# Side-chain replacements in a minibinder against an NlpC/P60 protein

The target was an NlpC/P60 domain-containing protein from Comamonadaceae. Its site combined a largely hydrophobic helix face with neighbouring strands and loops.

Target sequence: MFGHLGSDDSPHFPSQTLVMSDVVLTAMGYLGRPYAYGSSTMQGGFDCSGFVLSLYQRTLGYTLPRTAAEQARATEAIDRSELKPGDLVFFNTLRRKFSHVGVYIGDGRFIHSPRAGASIRVENMNVRYWRSRFNGARRVITPELAQTVAAASV

Starting binder, 77 residues: QLSAQTAILLFLYEYRMKHGMSNRELRKLFRRFLRMAESLGLTNEELRAAMQAEMAAGTPPTPQEREEDAADDAAEQ

Computed backbone of the complex, before any changes:
């Protein structure tokens, strides 16, 4: 009798909501990993876009492009007010649009690999430094995620 | 307004930063709190208070939760 997945009563959502929660929960496991320019591995560390690439590859099996600017072009623009955990947030930290990327975790907070000499950490988009550099919010849309959202809407 | 999902994620992040928590424990608590929020229809204020109480009391899992946790642990092996 026992052995059914999720004990029939369990509201497991292999939906977009659960998938994006898993992205954020997995991202919390990266906290404290060192920044490394041009790296996207646990052994070598992560630059900002390398962290995002690694996160989405490990969680969703989806390979985002390598650079922050390419990641911005490969994702859908959304209003800042529509941000949900797992969405991407972009900043101009190098006097170029979309030069820095992080992962939104809610309540104006994001997790990112910030710069040489630092480690992956959570920061607040509303503090002056990040607020003044904000370039936009974007959402990763995979083919499987798009199918799941469409099915849930019906 | 924060969704129940976001409220739970932020709560668990803050707790982990203050007290420590393994990734496995983090995922199990997320599932517990999400079920609590959905089944009881809690407001975000009620949910936060309930999560604080659960963590402070160390409420043991129900028999159903123990079975679900065991099944999930086996699947991850």
């Amino acid at each position: 009798m026992f052995g059914h997945l999720g004990s029939d009563d369990s509201p497991h959502f292999p939906s977009q909501t659960l998938v994006m929660s898993d992205v954020v929960l997995t991202a919390m496991g990266y906290l404290g990993r060192p920044y490394a320019y041009g790296s996207s591995t646990m052994q070598g560390g992560f630059d900002c876009s390398g962290f995002v690439l690694s996160l989405y590859q490990r969680t969703l099996g989806y390979t985002l492009p390598r650079t922050a600017a390419e990641q911005a072009r490969a994702t859908e623009a959304i209003d800042r007010s529509e941000l949900k955990p797992g969405d991407l947030v972009f900043f101009n930290t190098l006097r170029r649009k979309f030069s820095h990327v992080g992962v939104y975790i809610g309540d104006g907070r994001f997790i990112h690999s910030p710069r040489a000499g630092a480690s992956i950490r959570v920061e607040n988009m509303n503090v002056r430094y990040w607020r003044s550099r904000f370039n936009g919010a974007r959402r990763v849309i995979t083919p499987e995620l798009a199918q799941t959202v469409a099915a849930a809407s019906v | 307004q924060l969704s129940a999902q976001t409220a739970i994620l932020l709560f668990l992040y803050e707790y982990r930063m203050k007290h420590g928590m393994s990734n496995r424990e983090l995922r199990k608590l997320f599932r517990r709190f999400l079920r609590m929020a959905e089944s009881l229809g809690l407001t975000n204020e009620e949910l936060r208070a309930a999560m604080q109480a659960e963590m402070a009391a160390g409420t043991p899992p129900t028999p159903q939760e123990r079975e679900e946790d065991a099944a999930d642990d086996a699947a991850e092996q």

All structures and binding effects described here were computed, not measured. Each step modified the working design, the best binder up to that point, and every replacement refers to a binder residue.

## 1. R27->I

For the R27->I variant, predicted binding was worse. In binder helix 2, R27 had formed a salt bridge with target D22 and a hydrogen bond with target T26. An isoleucine side chain can make neither, which may explain why the variant could not be placed reliably.

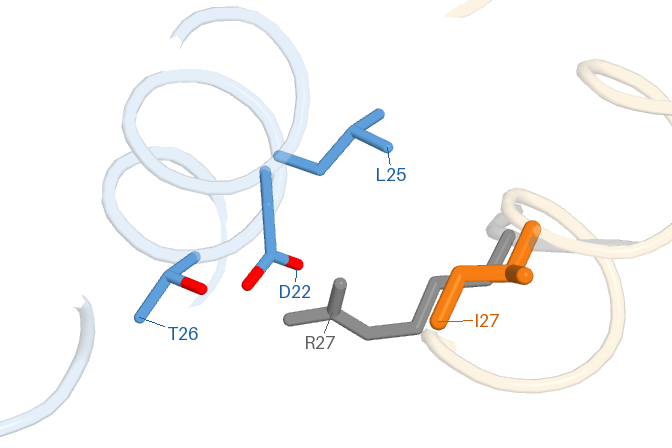
R27->I overlaid on the earlier pose, with the old side chain gray, the new one orange and target D22, L25 and T26 blue. The close-ups each come from a single predicted structure, whose polar contacts are dashed; only those that persist from model to model count as bonds in the text.

## 2. T6->Y

Predicted affinity fell after T6->Y. In binder helix 1, T6 had rested against target P85 and G106. The variant's position was uncertain, but a tyrosine ring may have been too bulky there.

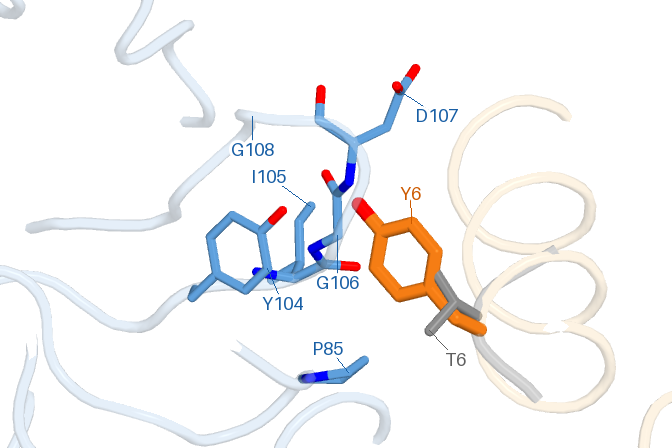
T6->Y overlaid on the earlier pose, near target P85, G106 and D107.

## 3. L9->R, R31->K, E38->K

According to the model, L9->R, R31->K and E38->K likely diminished binding, and no clear pose emerged. Of the replaced residues, only L9 had made steady contact, with target V24, L25 and P85. A charge in that hydrophobic patch was the plausible cause, though it was not tested alone.

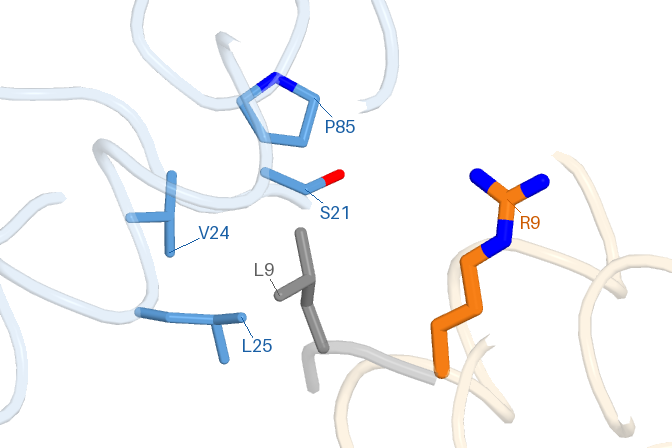
L9->R overlaid on the earlier pose, near target S21, V24, L25 and P85.

## 4. L34->V

Introducing L34->V gave a large improvement in predicted binding. In helix 2, leucine had lacked a steady partner, whereas valine met target F13. The pose shifted: binder A4 and Q5 also reached F13, and Q5 traded packing against target S21 for P85. The shorter side chain perhaps let the target loop settle closer. V34 entered the working design.

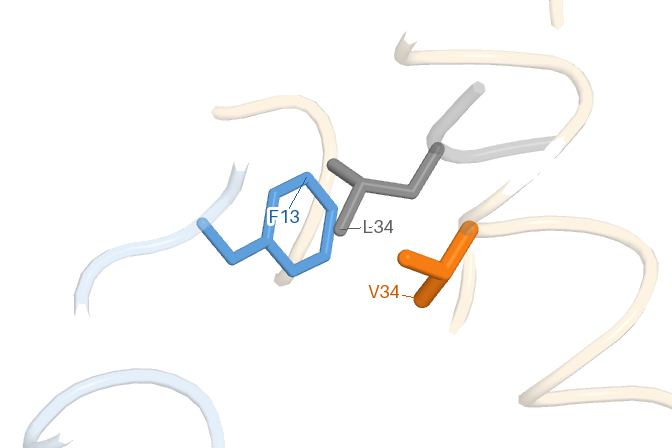
L34->V beside target F13.

## 5. T6->N, I8->Y

The variant with T6->N and I8->Y was predicted to bind far worse, with no dependable pose. Binder T6 had touched target G106, and I8 had lain against target F13. Tyrosine may have crowded that ring, but the replacements' effects could not be separated.

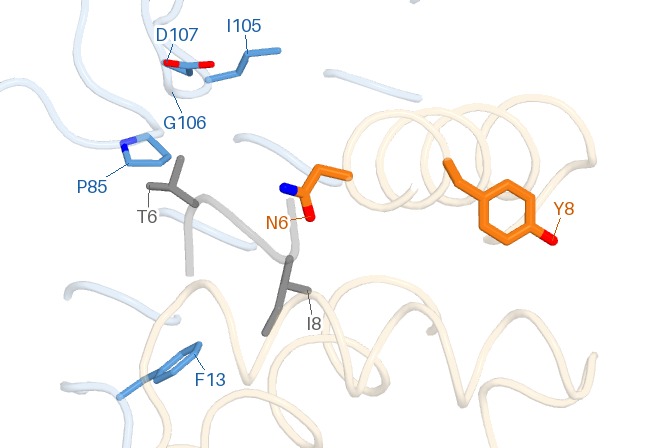
T6->N and I8->Y overlaid on the earlier pose, near target F13 and G106.

## 6. Q5->E, L10->Y, N23->V

Computed affinity dropped sharply after Q5->E, L10->Y and N23->V, leaving the pose unresolved. Binder Q5 had hydrogen-bonded to target S21 and the T17 backbone, and N23 to the backbone of target L25 and G29. Binder L10 had covered target I105 and D107. Losing the amides or enlarging position 10 could each have hurt.

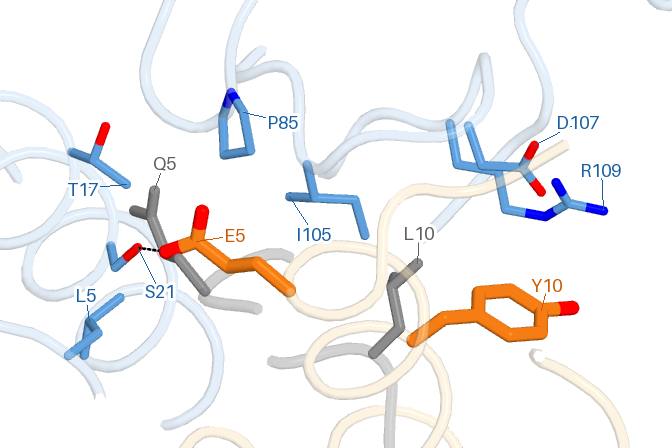
Q5->E and L10->Y with target T17, S21, I105 and D107.

## 7. Q5->I, L10->N, V34->A

The model indicated that Q5->I, L10->N and V34->A likely weakened binding greatly. No trustworthy complex resulted. Isoleucine cannot supply glutamine's side-chain hydrogen bonds, while asparagine and alanine presumably offered less nonpolar surface to target I105 and F13, respectively.

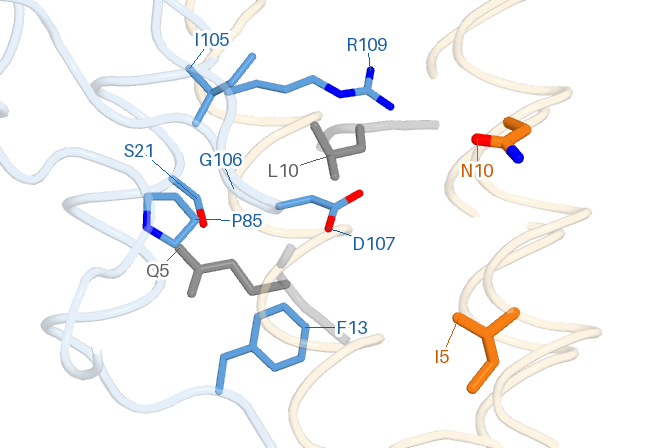
Q5->I and L10->N overlaid on the earlier pose, near target S21, P85 and I105.

## 8. L9->Y

Introducing L9->Y brought a steep decline in predicted binding. Leucine had nestled among target S21, V24, L25 and P85, whereas the tyrosine variant found no convincing placement. This patch apparently suited a medium aliphatic side chain better than a large, polar-tipped ring.

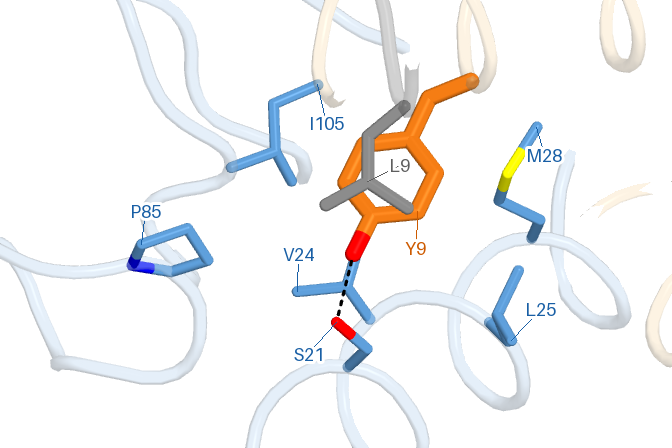
L9->Y with target S21, V24, L25 and P85.

## 9. A4->L, I8->K, R16->K

For the variant with A4->L, I8->K and R16->K, modelled binding was far worse and the pose uncertain. Binder A4 and I8 had both contacted target F13, while R16 only grazed target M28 and G29. Added bulk or charge beside F13 was a possible cause.

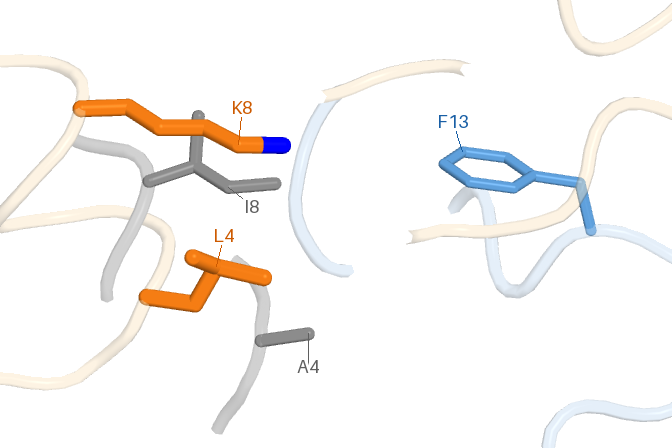
A4->L and I8->K with target F13.

## 10. T6->E

Predicted affinity improved after T6->E. Glutamate kept threonine's contact with target G106, reached target P85 and hydrogen-bonded to the target's D107 backbone. These gains apparently outweighed the loss of binder Q5's contact with target F13 and binder E38's with target P11. E6 was carried forward.

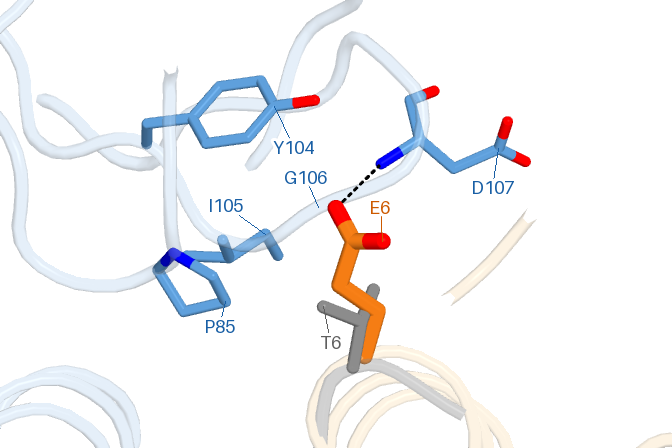
T6->E with target P85, G106 and D107.

## 11. L12->F, R16->E, R27->P

By the model's account, L12->F, R16->E and R27->P likely diminished binding severely, and no reliable pose remained. Binder L12 had only brushed target L25, but R16 had hydrogen-bonded to the target's M28 backbone, and R27 had engaged target D22, L25 and T26. Both arginines' hydrogen-bond donors were removed, and proline may also have distorted helix 2.

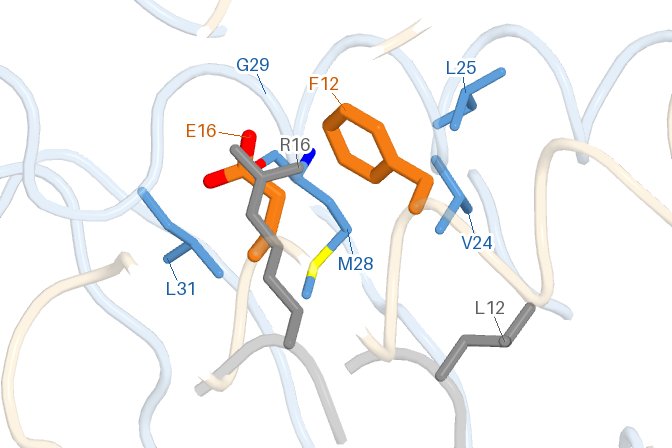
R16->E and L12->F with target L25, M28 and G29.

## 12. R16->L, E38->H

Introducing R16->L and E38->H produced a large decline in computed binding, without a well-defined complex. Leucine could not reproduce arginine's bond to the target's M28 backbone. Binder E38 had lain against target H12 and F13 and bonded to the F13 backbone, so either replacement could have been responsible.

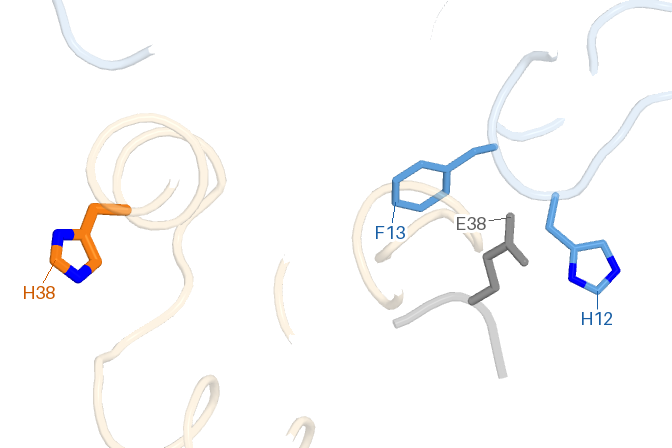
E38->H overlaid on the earlier pose, near target H12 and F13.

## 13. A37->D, S39->A

The variant with A37->D and S39->A was predicted to bind better. Binder A37 had scarcely reached target F13, whereas aspartate packed against it and hydrogen-bonded to target H12. Position 39 had no steady contact before or after, making D37 the likelier contributor.

Elsewhere, binder A4, Q5 and R35 gained contact with target H12, F13 and L5, respectively, while binder E38 let go of F13. Both replacements were kept.

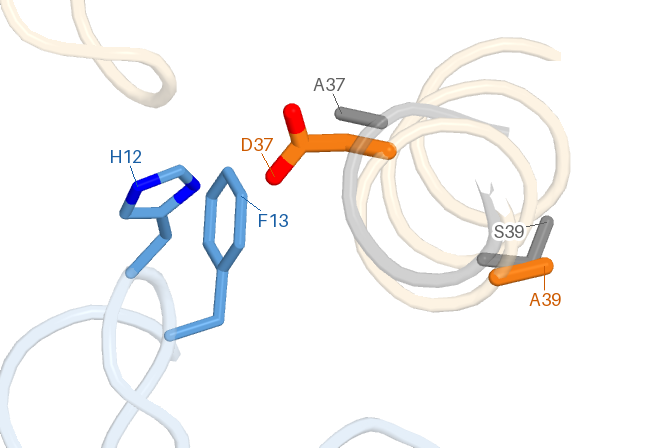
A37->D and S39->A with target H12 and F13.

## 14. R16->K, K28->R, F30->H

Expected affinity rose after R16->K, K28->R and F30->H. Position 16 exchanged its bond to the target's M28 backbone for packing against target L31, and position 28 still had no steady partner. Binder F30 had touched target L18, S21 and L25, of which histidine retained only L25.

Binder L26 gained contact with target L25, while binder L9, N23 and R31 lost their links to target S21, G29 and L5, respectively. These contacts did not clearly explain the gain. All three replacements joined the working design.

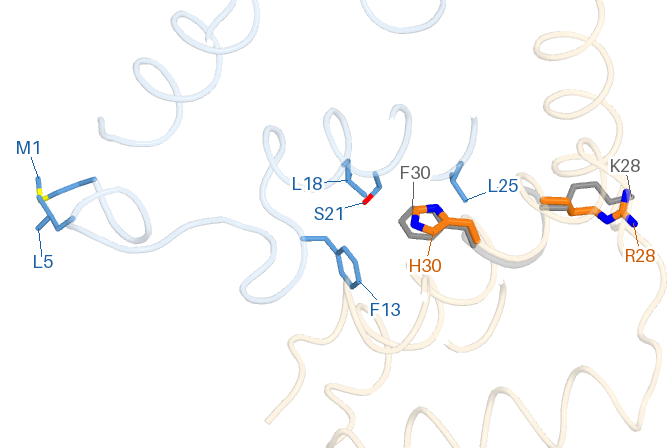
F30->H and K28->R with target L18, S21 and L25.

## 15. E6->Q, I8->F, Y13->N

The model suggested that E6->Q, I8->F and Y13->N likely made binding much weaker, with no credible pose. Binder Y13 had spanned target M28, L31 and V122, a hydrophobic surface that asparagine would probably cover poorly. Altering E6, beside target P85 and G106, or I8, beside target F13, may also have mattered.

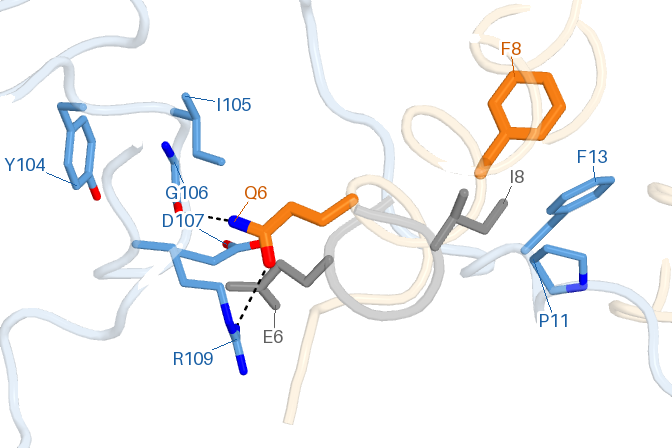
E6->Q and I8->F with target F13, G106 and D107.

## 16. L2->M, M17->Y, L26->R

Introducing L2->M, M17->Y and L26->R led to a sharp decline in predicted binding, although contacts changed little. Position 2 still touched target D107, and position 26 still met target L25 and M28. Position 17 lost a marginal contact with target L31, and binder A4 lost target H12. Arginine's charge may have been costly against hydrophobic partners.

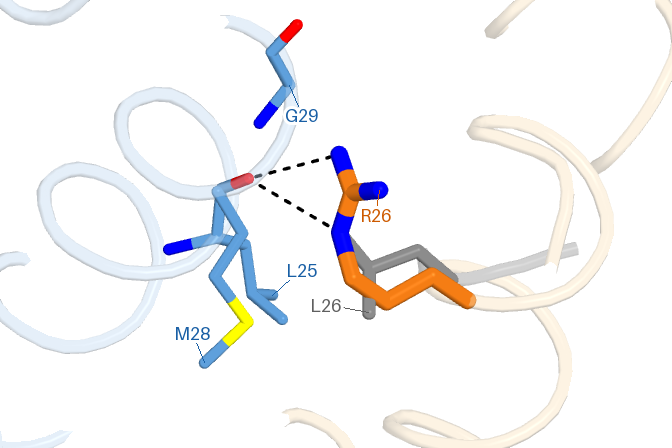
L26->R with target L25, M28 and G29.

## 17. A4->P, V34->L, E38->K

For the variant with A4->P, V34->L and E38->K, computed binding was worse. Binder A4 had contacted target H12 and F13, V34 had met target F13 and L18, and E38 had hydrogen-bonded to target S10. None of the new residues made steady contact. Binder I8 and D37 also lost their hold on that target loop, suggesting that its contacts depended on one another.

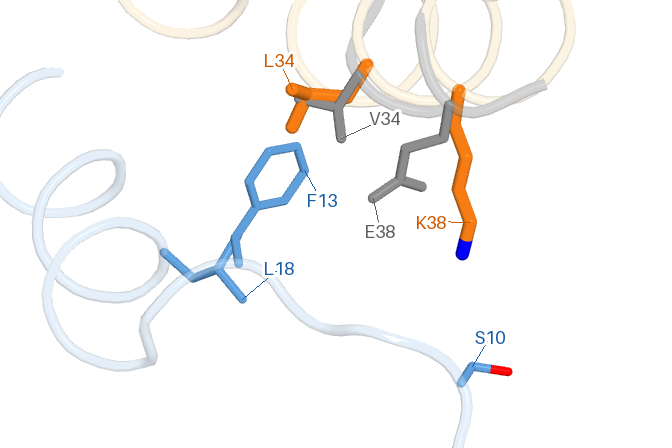
V34->L and E38->K with target S10, F13 and L18.

## 18. Q5->K, E6->I, E38->R

Predicted affinity was greatly reduced after Q5->K, E6->I and E38->R, and the binder sat differently. Position 6 moved from target P85 and G106 to V24 and I105. Binder K5 and R38 merely skimmed target L25 and D22, respectively. Losing the former hydrogen bonds to target T17, S21 and S10 probably contributed.

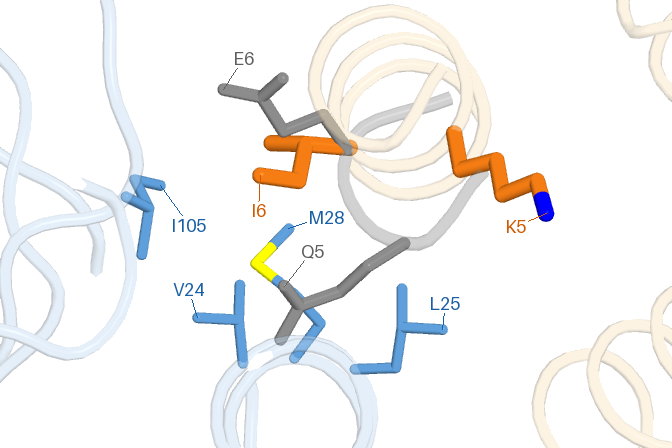
E6->I and Q5->K near target V24, L25 and I105, with the old binder overlaid on the new pose.

## The final design and the target's preferences

The best design came from step 14. It carried T6->E, R16->K, K28->R, F30->H, L34->V, A37->D and S39->A, and was predicted to bind far better than the start, with a confidently modelled interface.

Final sequence: QLSAQEAILLFLYEYKMKHGMSNRELRRLHRRFVRMDEALGLTNEELRAAMQAEMAAGTPPTPQEREEDAADDAAEQ

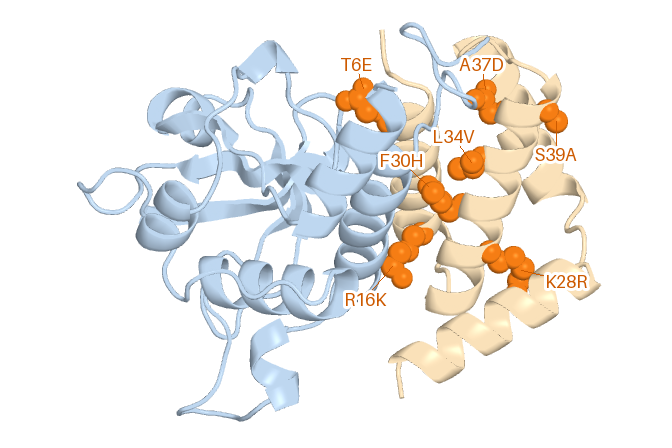
The final complex, with the target pale blue, the binder pale orange and side chains differing from the start as orange spheres.

The predictions favored a hydrophobic centre: binder L9 against target V24, L25 and P85, L10 against target I105, Y13 across target M28, L31 and V122, and L26 against target L25 and M28. Around it they favored matched polar groups: Q5's amide at target T17 and S21, E14's acid at target R109, and R27's positive charge at target D22. Position 6 did best with glutamate, although its bond to the target's D107 backbone did not persist.

At the target's H12 and F13 loop, the predictions favored compact valine over leucine at binder position 34, accompanied by small A4, aliphatic I8 and hydrogen-bonding D37. Single replacements argued against tyrosine at positions 6 and 9 and isoleucine at 27. Combined replacements suggested, less firmly, avoiding charge at 8, 9 and 26, proline in the contacting helices, and loss of the amide at 5 or the aromatic ring at 13.